Sequence changes in a nanobody designed against acyl carrier protein

The target was acyl carrier protein, with this sequence: MSENEIIERLEKIVRPYVQREDGLNDFKEETDFLKDLEINSANLVDVILDVEDEFNIEIDNTSMEGMLTVGDAKEIIQRKMGTH

The starting nanobody, numbered sequentially along its chain, was: EVQLVESGGGLVQPGGSLRLSCAASGRTSRLFFMAWYRQAPGKGRELVAGIYWFGGTNYADSVKGRFTISRDNAKNTLYLQMNSLRPEDTAVYYCAAIDLSNGRGDVDNEGYYDYWGQGTLVTVSS

Computed backbone of the complex, before any changes:
Amino acid sequence: MSENEIIERLEKIVRPYVQREDGLNDFKEETDFLKDLEINSANLVDVILDVEDEFNIEIDNTSMEGMLTVGDAKEIIQRKMGTH
Amino acid sequence: EVQLVESGGGLVQPGGSLRLSCAASGRTSRLFFMAWYRQAPGKGRELVAGIYWFGGTNYADSVKGRFTISRDNAKNTLYLQMNSLRPEDTAVYYCAAIDLSNGRGDVDNEGYYDYWGQGTLVTVSS
């Protein structure tokens, strides 16, 4: 699965939870879930679970601690998919 | 499995402070939410405060501004700093946690918590 396809699927996953929609105009690796998209804390868990379901992976606390941006999420997804 | 062990309870005068600790051991890598519940004599258990693994917090209105929840993921330990204690804070305080597999559940509903400690008694009395 290409990096662009992963990012495209991530955009679909986060879109229902975005509070600041103009952050989606330039959805890229540097996009921050909390700062740029203003996704609230309760919905971060939903994003993580939706990522697990979409990519058929398991995410742990260590990975979740480091998942601040779209790029971080992409790297976690690539790593977890690569181990399957 | 996960085991939760509370400590730090005791007798304190009104206006005093206590710090509760909860040590988590076992398969803790997917505990996304941890919380303190309390049960006063003759009452049901109620949520006091909760914290997501990334630091987001949730407090009962009755303790806002007086209690502070925190979490040290490296030590797998949950804390509750209780300041300006009142007699109505007297209760058994329980540590509880939700595994990510149950993460769609409502964190305000005690029925979704996968793990519970044995409790630590806090008595606030003159």
């Amino acid at each position: 699965m290409s990096e662009n396809e992963i990012i495209e699927r991530l955009e679909k996953i986060v879109r229902p939870y975005v509070q600041r929609e103009d952050g989606l105009n330039d959805f890229k690796e540097e996009t921050d879930f909390l700062k740029d998209l203003e996704i609230n804390s309760a919905n971060l868990v939903d994003v993580i679970l939706d990522v697990e379901d979409e990519f058929n992976i398991e995410i742990d606390n260590t990975s979740m601690e480091g998942m601040l941006t779209v790029g971080d999420a992409k790297e976690i997804i690539q790593r977890k998919m690569g181990t399957h | 499995e996960v085991q939760l062990v509370e400590s730090g309870g005791g007798l304190v005068q009104p206006g005093g402070s206590l710090r509760l600790s909860c040590a988590a051991s076992g398969r803790t890598s997917r505990l996304f939410f941890m919380a303190w519940y309390r049960q006063a004599p003759g009452k049901g258990r109620e949520l006091v405060a909760g914290i997501y693994w990334f630091g987001g917090t949730n407090y009962a209105d009755s303790v806002k501004g007086r209690f502070t929840i925190s979490r040290d993921n490296a030590k797998n330990t949950l804390y509750l700093q209780m300041n300006s204690l009142r007699p109505e804070d007297t209760a058994v305080y329980y540590c509880a946690a939700i595994d990510l597999s149950n993460g769609r559940g409502d964190v305000d509903n005690e029925g979704y918590y996968d793990y519970w400690g044995q409790g630590t008694l806090v008595t606030v009395s003159s």

All structures and effects of sequence changes described here were predicted by computation, and none was measured.

The first variant, Trp53Lys in the nanobody's CDR2, was predicted to bind more weakly than the starting design. The tryptophan had rested against target Ile48, Met64 and Glu65, whereas with lysine no reliable complex emerged. Although Glu65 offered an opposite charge, the hydrophobic Ile48 and Met64 probably made poor neighbors for a charged side chain.

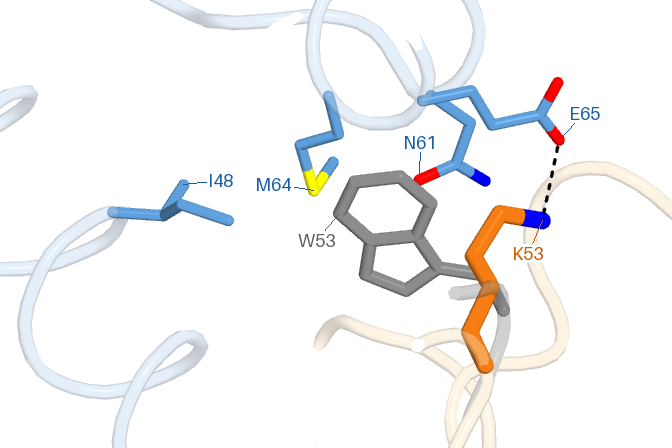
Trp53Lys is shown with the old side chain in gray, the new one in orange, and target Ile48, Asn61, Met64 and Glu65 in blue. Throughout, dashed lines are the polar contacts of just the one model drawn; the text follows the consensus of the predictions, so the two can differ.

Arg30Tyr, in CDR1, was disfavored by the calculation. The arginine had formed a salt bridge with target Glu52, lain against Glu58 and donated a hydrogen bond to the backbone of Ile59. Tyrosine brought no positive charge to this acidic patch, which may explain why the nanobody's placement became uncertain.

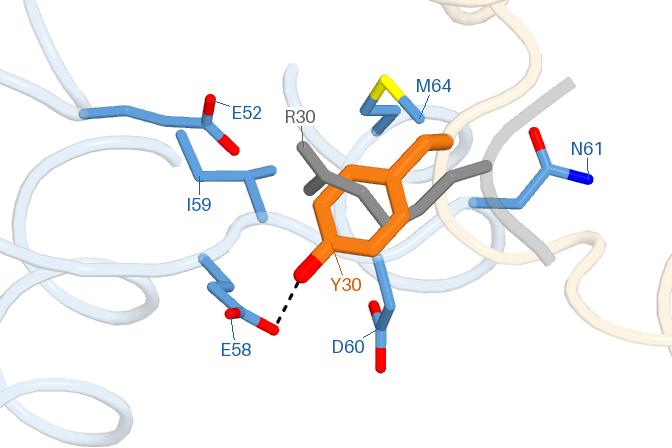
Arg30Tyr is shown with target Glu52, Glu58, Ile59 and their neighbors.

The CDR3 change Gly103Ala was expected to reduce affinity. The glycine had only grazed target Val45 and Leu49, yet adding a methyl group left the complex poorly defined. Such light contacts did not explain the result, though the loop may have needed a backbone conformation that glycine adopts more easily.

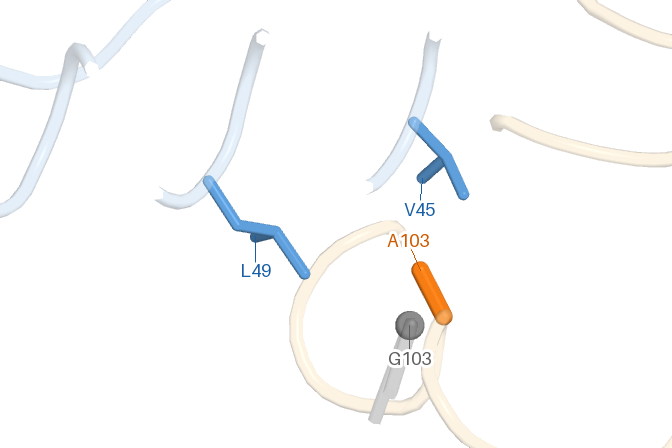
Gly103Ala appears beside target Val45 and Leu49.

Weaker binding was also predicted for Leu100Phe in CDR3. The leucine had nestled among target Ile48, Leu49 and Met64, and the phenylalanine variant had no dependable docking position. Since both side chains are hydrophobic, the likely difficulty was fitting a larger, rigid ring where the branched leucine had been.

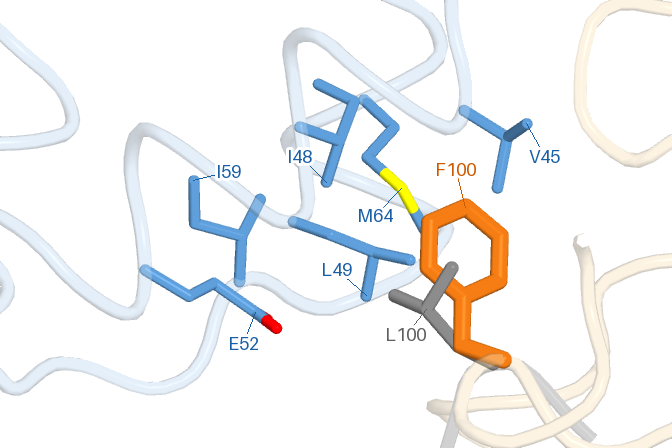
Leu100Phe is drawn among target residues including Ile48, Leu49 and Met64.

The calculation disfavored Leu31Gly in CDR1. This leucine had made only glancing contact with target Asn61, so little direct interaction was at stake, but the variant could not be placed with confidence. Glycine may have loosened the loop that presented the neighboring binder residue Arg30.

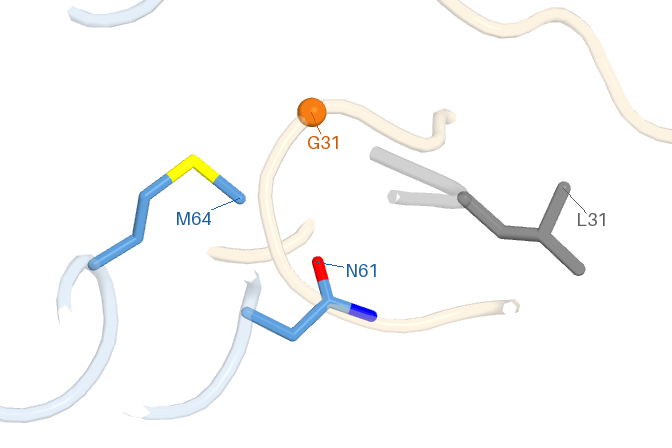
Leu31Gly is laid onto the earlier design's pose, near target Asn61 and Met64.

Arg30Leu was predicted to weaken binding. Leucine could mimic the aliphatic stem of the arginine, but could supply neither its salt bridge to target Glu52 nor its hydrogen bond to the Ile59 backbone. No convincing binding mode remained, suggesting that hydrophobic contact alone was insufficient here.

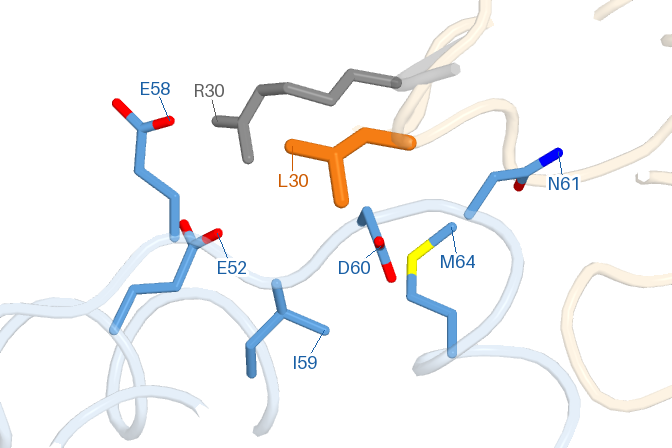
Arg30Leu is shown with target residues including Glu52, Glu58 and Ile59.

With Arg30Trp, affinity was again expected to fall, and the arrangement of the two proteins was unresolved. The indole offered a broad surface and a hydrogen bond donor, but no charge to pair with target Glu52. Together with the tyrosine and leucine variants, this pointed to the charge and reach of arginine as the useful features.

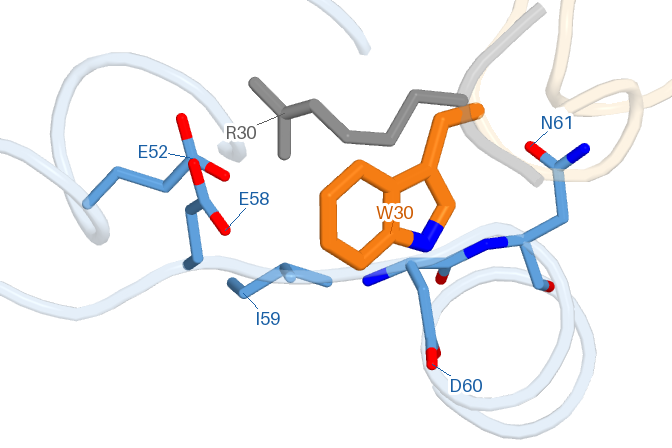
Arg30Trp is superimposed on the earlier design's pose, with target Glu52 and Glu58 through Asn61.

Phe32Asp, in CDR1, was disfavored by the calculation. The phenyl ring had leaned on target Val45, and with aspartate the model gave no trustworthy interface. A carboxylate would be costly to strip of water beside a valine, and the target's overall negative charge may have added repulsion.

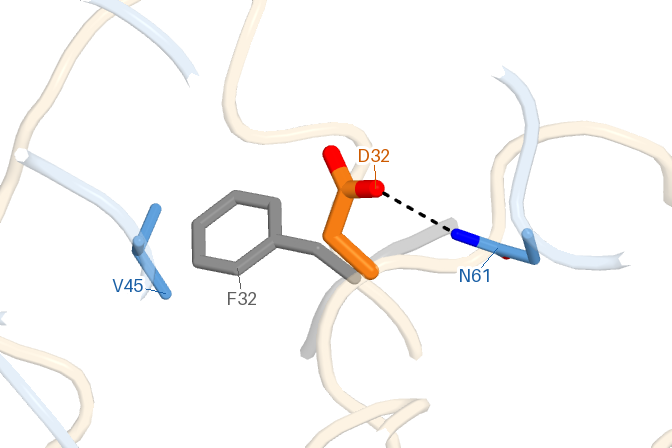
Phe32Asp appears with target Val45 and Asn61.

The CDR3 variant Arg104His was predicted to bind more weakly, leaving the starting sequence as the best design so far. The arginine had made salt bridges with target Asp46, Asp50 and Asp53 while lying along Leu49. Histidine, shorter and mostly neutral, presumably could not serve this acidic helix face, and the variant lacked a well-defined bound position.

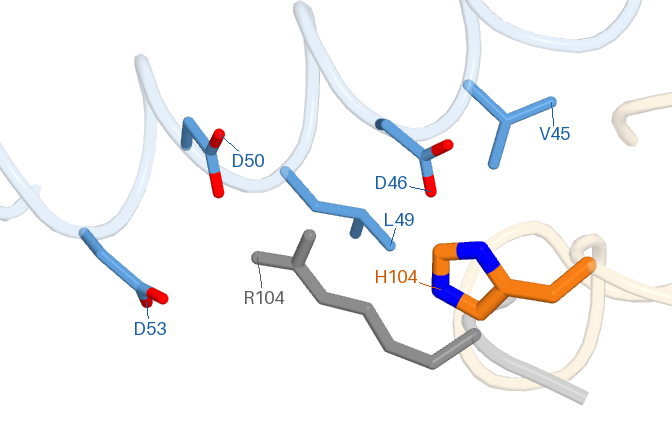
Arg104His is shown with target Val45, Asp46, Leu49, Asp50 and Asp53.

Phe32Val was expected to enhance affinity, and this variant became the best design so far. Where the phenylalanine had contacted target Val45, the valine settled against Met64. Unlike aspartate, it kept the position hydrophobic, and its compact shape may have let CDR1 sit more comfortably on the target. Val32 was carried forward.

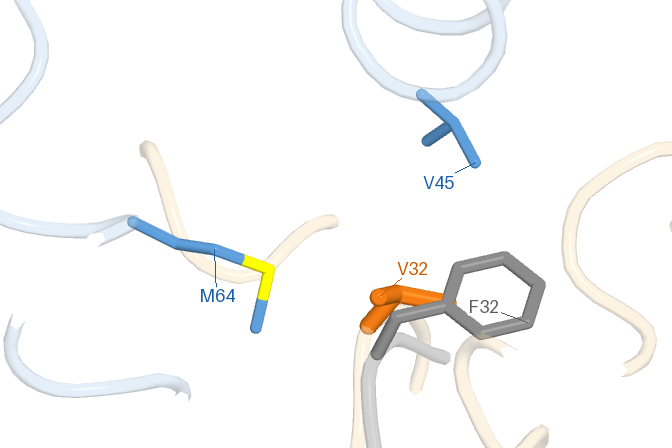
Phe32Val is drawn with target Val45 and Met64.

Asn109Asp, in CDR3, left predicted binding about the same as that of the Val32 design. Neither side chain made a lasting contact with the target, so the added negative charge was probably too remote to matter. The change was not kept.

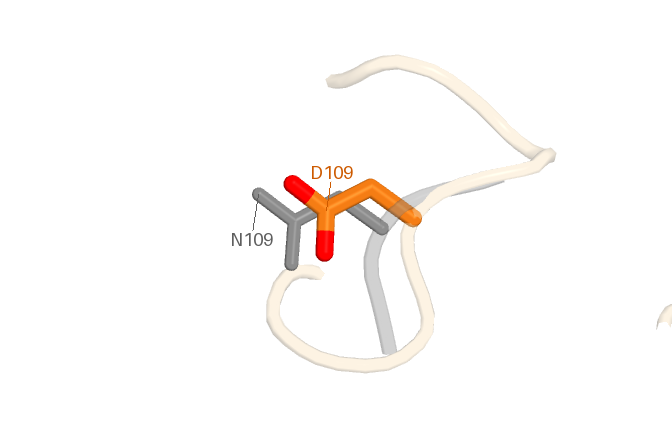
Asn109Asp is shown with no target residue close enough to be drawn.

The calculation was essentially indifferent to Thr28Ser in CDR1, and threonine was retained. The backbone hydrogen bond from this position to target Asn61 disappeared, as did the bond between the backbones of binder Ser29 and target Asn61 and the one from framework Asn73 to target Glu65. Meanwhile, binder Arg30 gained contact with target Asp60, Asn61 and Met64, which may have offset those losses.

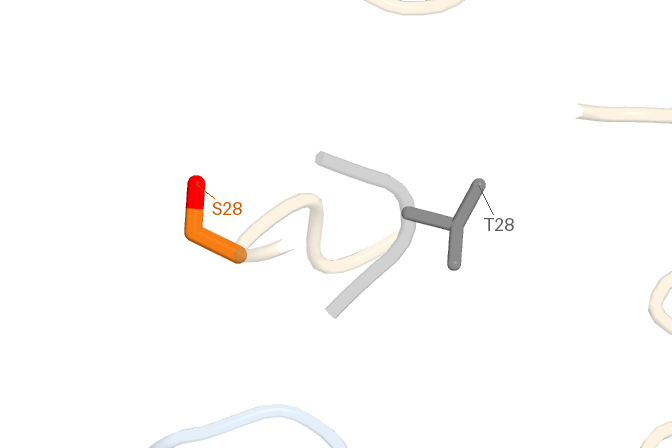
Thr28Ser is shown with the old binder laid onto the new pose and no target residue near enough to draw.

Phe54Leu, in CDR2, made no appreciable difference to expected affinity and was not adopted. The phenylalanine had touched target Ser41 and Leu44, while the leucine lay against Glu65 and Leu68 instead, and binder Thr28 lost its backbone hydrogen bond to target Asn61. One hydrophobic side chain had apparently replaced another in a different but comparable arrangement.

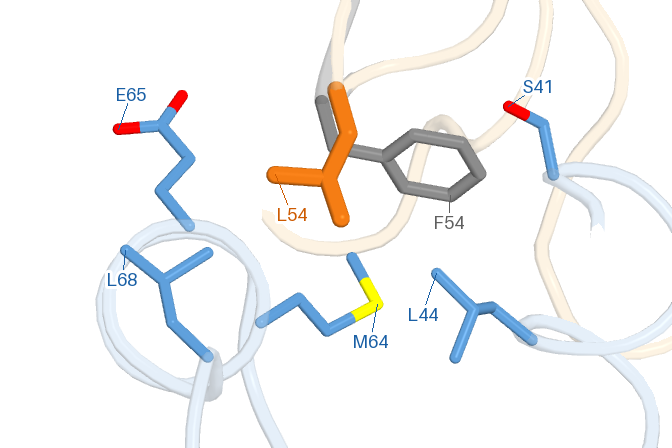
Phe54Leu appears with target Ser41, Leu44, Met64, Glu65 and Leu68.

Phe54Tyr was predicted to bind more weakly than the best design so far. It added only a hydroxyl to the ring that had met target Ser41 and Leu44, yet the nanobody no longer docked convincingly. Given that leucine was tolerated, the extra length or polarity at the ring's tip was the probable cause.

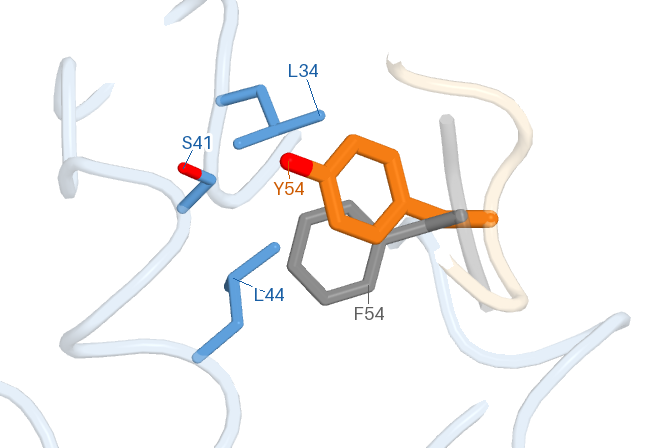
Phe54Tyr is drawn with target Leu34, Ser41 and Leu44.

Leu31Phe was expected to reduce affinity. In the Val32 design, the leucine had brushed target Asn61 and Met64, and the phenylalanine brushed only Met64. Binder Arg30 gained contact with target Asn61, while hydrogen bonds were lost from binder Thr28 and Ser29 to Asn61 and from binder Asn73 to target Glu65. Thr28Ser had shed the same bonds without penalty, so they did not fully explain this result. With glycine also disfavored, leucine may have been the size that best supported the loop.

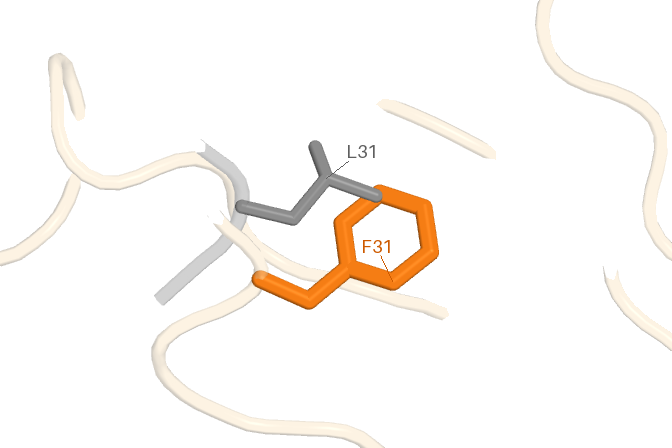
Leu31Phe is shown without target residues, none being close enough to draw.

Arg104His, now made in the Val32 design, was strongly disfavored by the calculation. Here the arginine had paired with target Asp46 and Asp50 and rested on Leu49, and histidine again left the binding mode undetermined. A predicted loss in both backgrounds strengthened the case for a long, positively charged side chain.

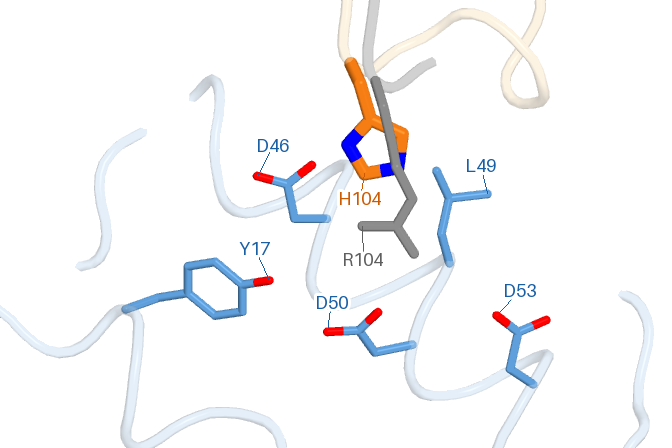
Arg104His appears with target Tyr17, Asp46, Leu49, Asp50 and Asp53.

For Val32Ile, the prediction was weaker binding, so valine stayed. Both side chains sat against target Met64, and the contacts alone did not explain the difference. As valine had also been preferred to phenylalanine, space at this position may have been limited.

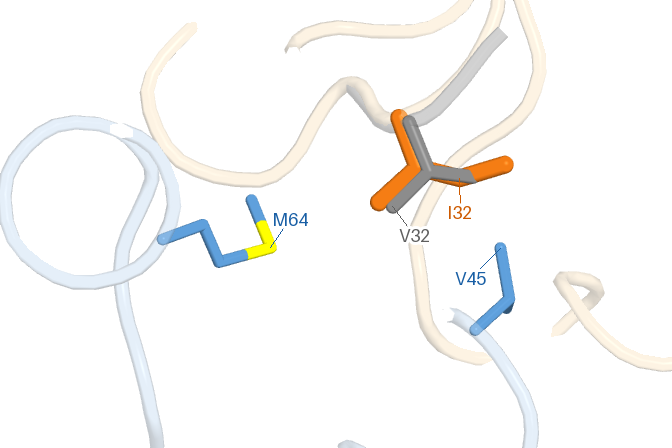
Val32Ile is shown beside target Val45 and Met64.

Trp53Ala was predicted to bind far more tightly than the best design so far, and it was kept. The tryptophan had covered target Val45, Ile48, Met64 and Glu65 and donated a hydrogen bond to the Met64 backbone, whereas alanine touched just Asn61 and Met64. Binder Tyr52 also lost contact with target Ala42, and binder Asn73 no longer pressed against target Glu65, though their hydrogen bond remained. However, binder Phe54 now reached target Val45 and Ile48. Removing the bulky indole plausibly let this neighboring ring settle onto the hydrophobic helix face, without introducing the charge that lysine had brought.

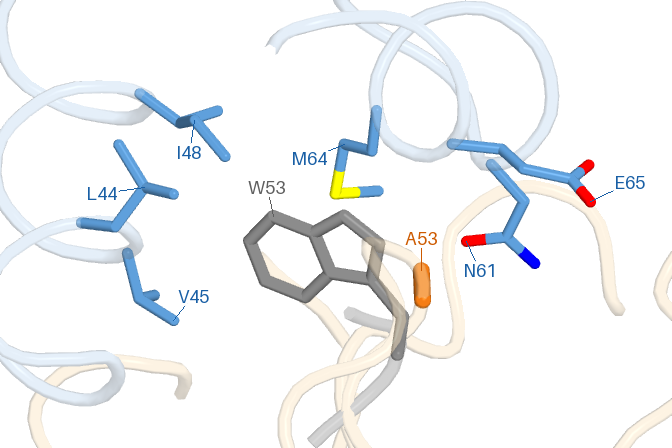
Trp53Ala is drawn with target Leu44, Val45, Ile48, Asn61, Met64 and Glu65.

The best design overall combined Phe32Val and Trp53Ala, had a confidently modelled interface, and was predicted to bind far more tightly than the starting nanobody. Its sequence was: EVQLVESGGGLVQPGGSLRLSCAASGRTSRLVFMAWYRQAPGKGRELVAGIYAFGGTNYADSVKGRFTISRDNAKNTLYLQMNSLRPEDTAVYYCAAIDLSNGRGDVDNEGYYDYWGQGTLVTVSS

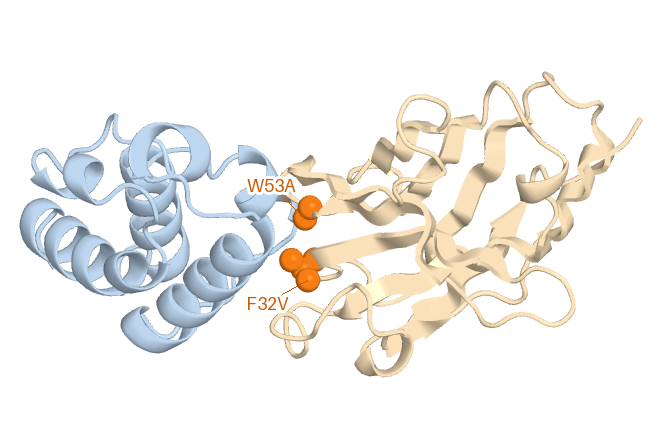
The whole final complex is shown with the target in pale blue, the binder in pale orange, and the side chains changed by Phe32Val and Trp53Ala as orange spheres.

Taken together, the predictions favored a binder that covered the target's hydrophobic patch of Leu44, Val45, Ile48, Leu49 and Met64 with nonpolar side chains of closely fitted size. On the nanobody, that meant leucine at 100, a compact valine at 32, which touched both Val45 and Met64 in the final complex, and a small alanine at 53 beside a hydrophobic residue at 54. Phenylalanine served at 54, as did leucine while Trp53 was present. At the patch's acidic edges, the predictions favored arginines, with binder Arg30 meeting target Glu52 and the Ile59 backbone, and binder Arg104 meeting target Asp46 and Asp50. Hydrogen bonds from binder Thr28, Ser29 and Asn73 appeared more dispensable.

The calculations argued against replacing either arginine with a neutral residue, putting lysine at 53 or aspartate at 32, adding a hydroxyl to Phe54, or using bulkier side chains at 32, 53 and 100. They also favored keeping binder Leu31 and Gly103, which made little contact but may have shaped their loops.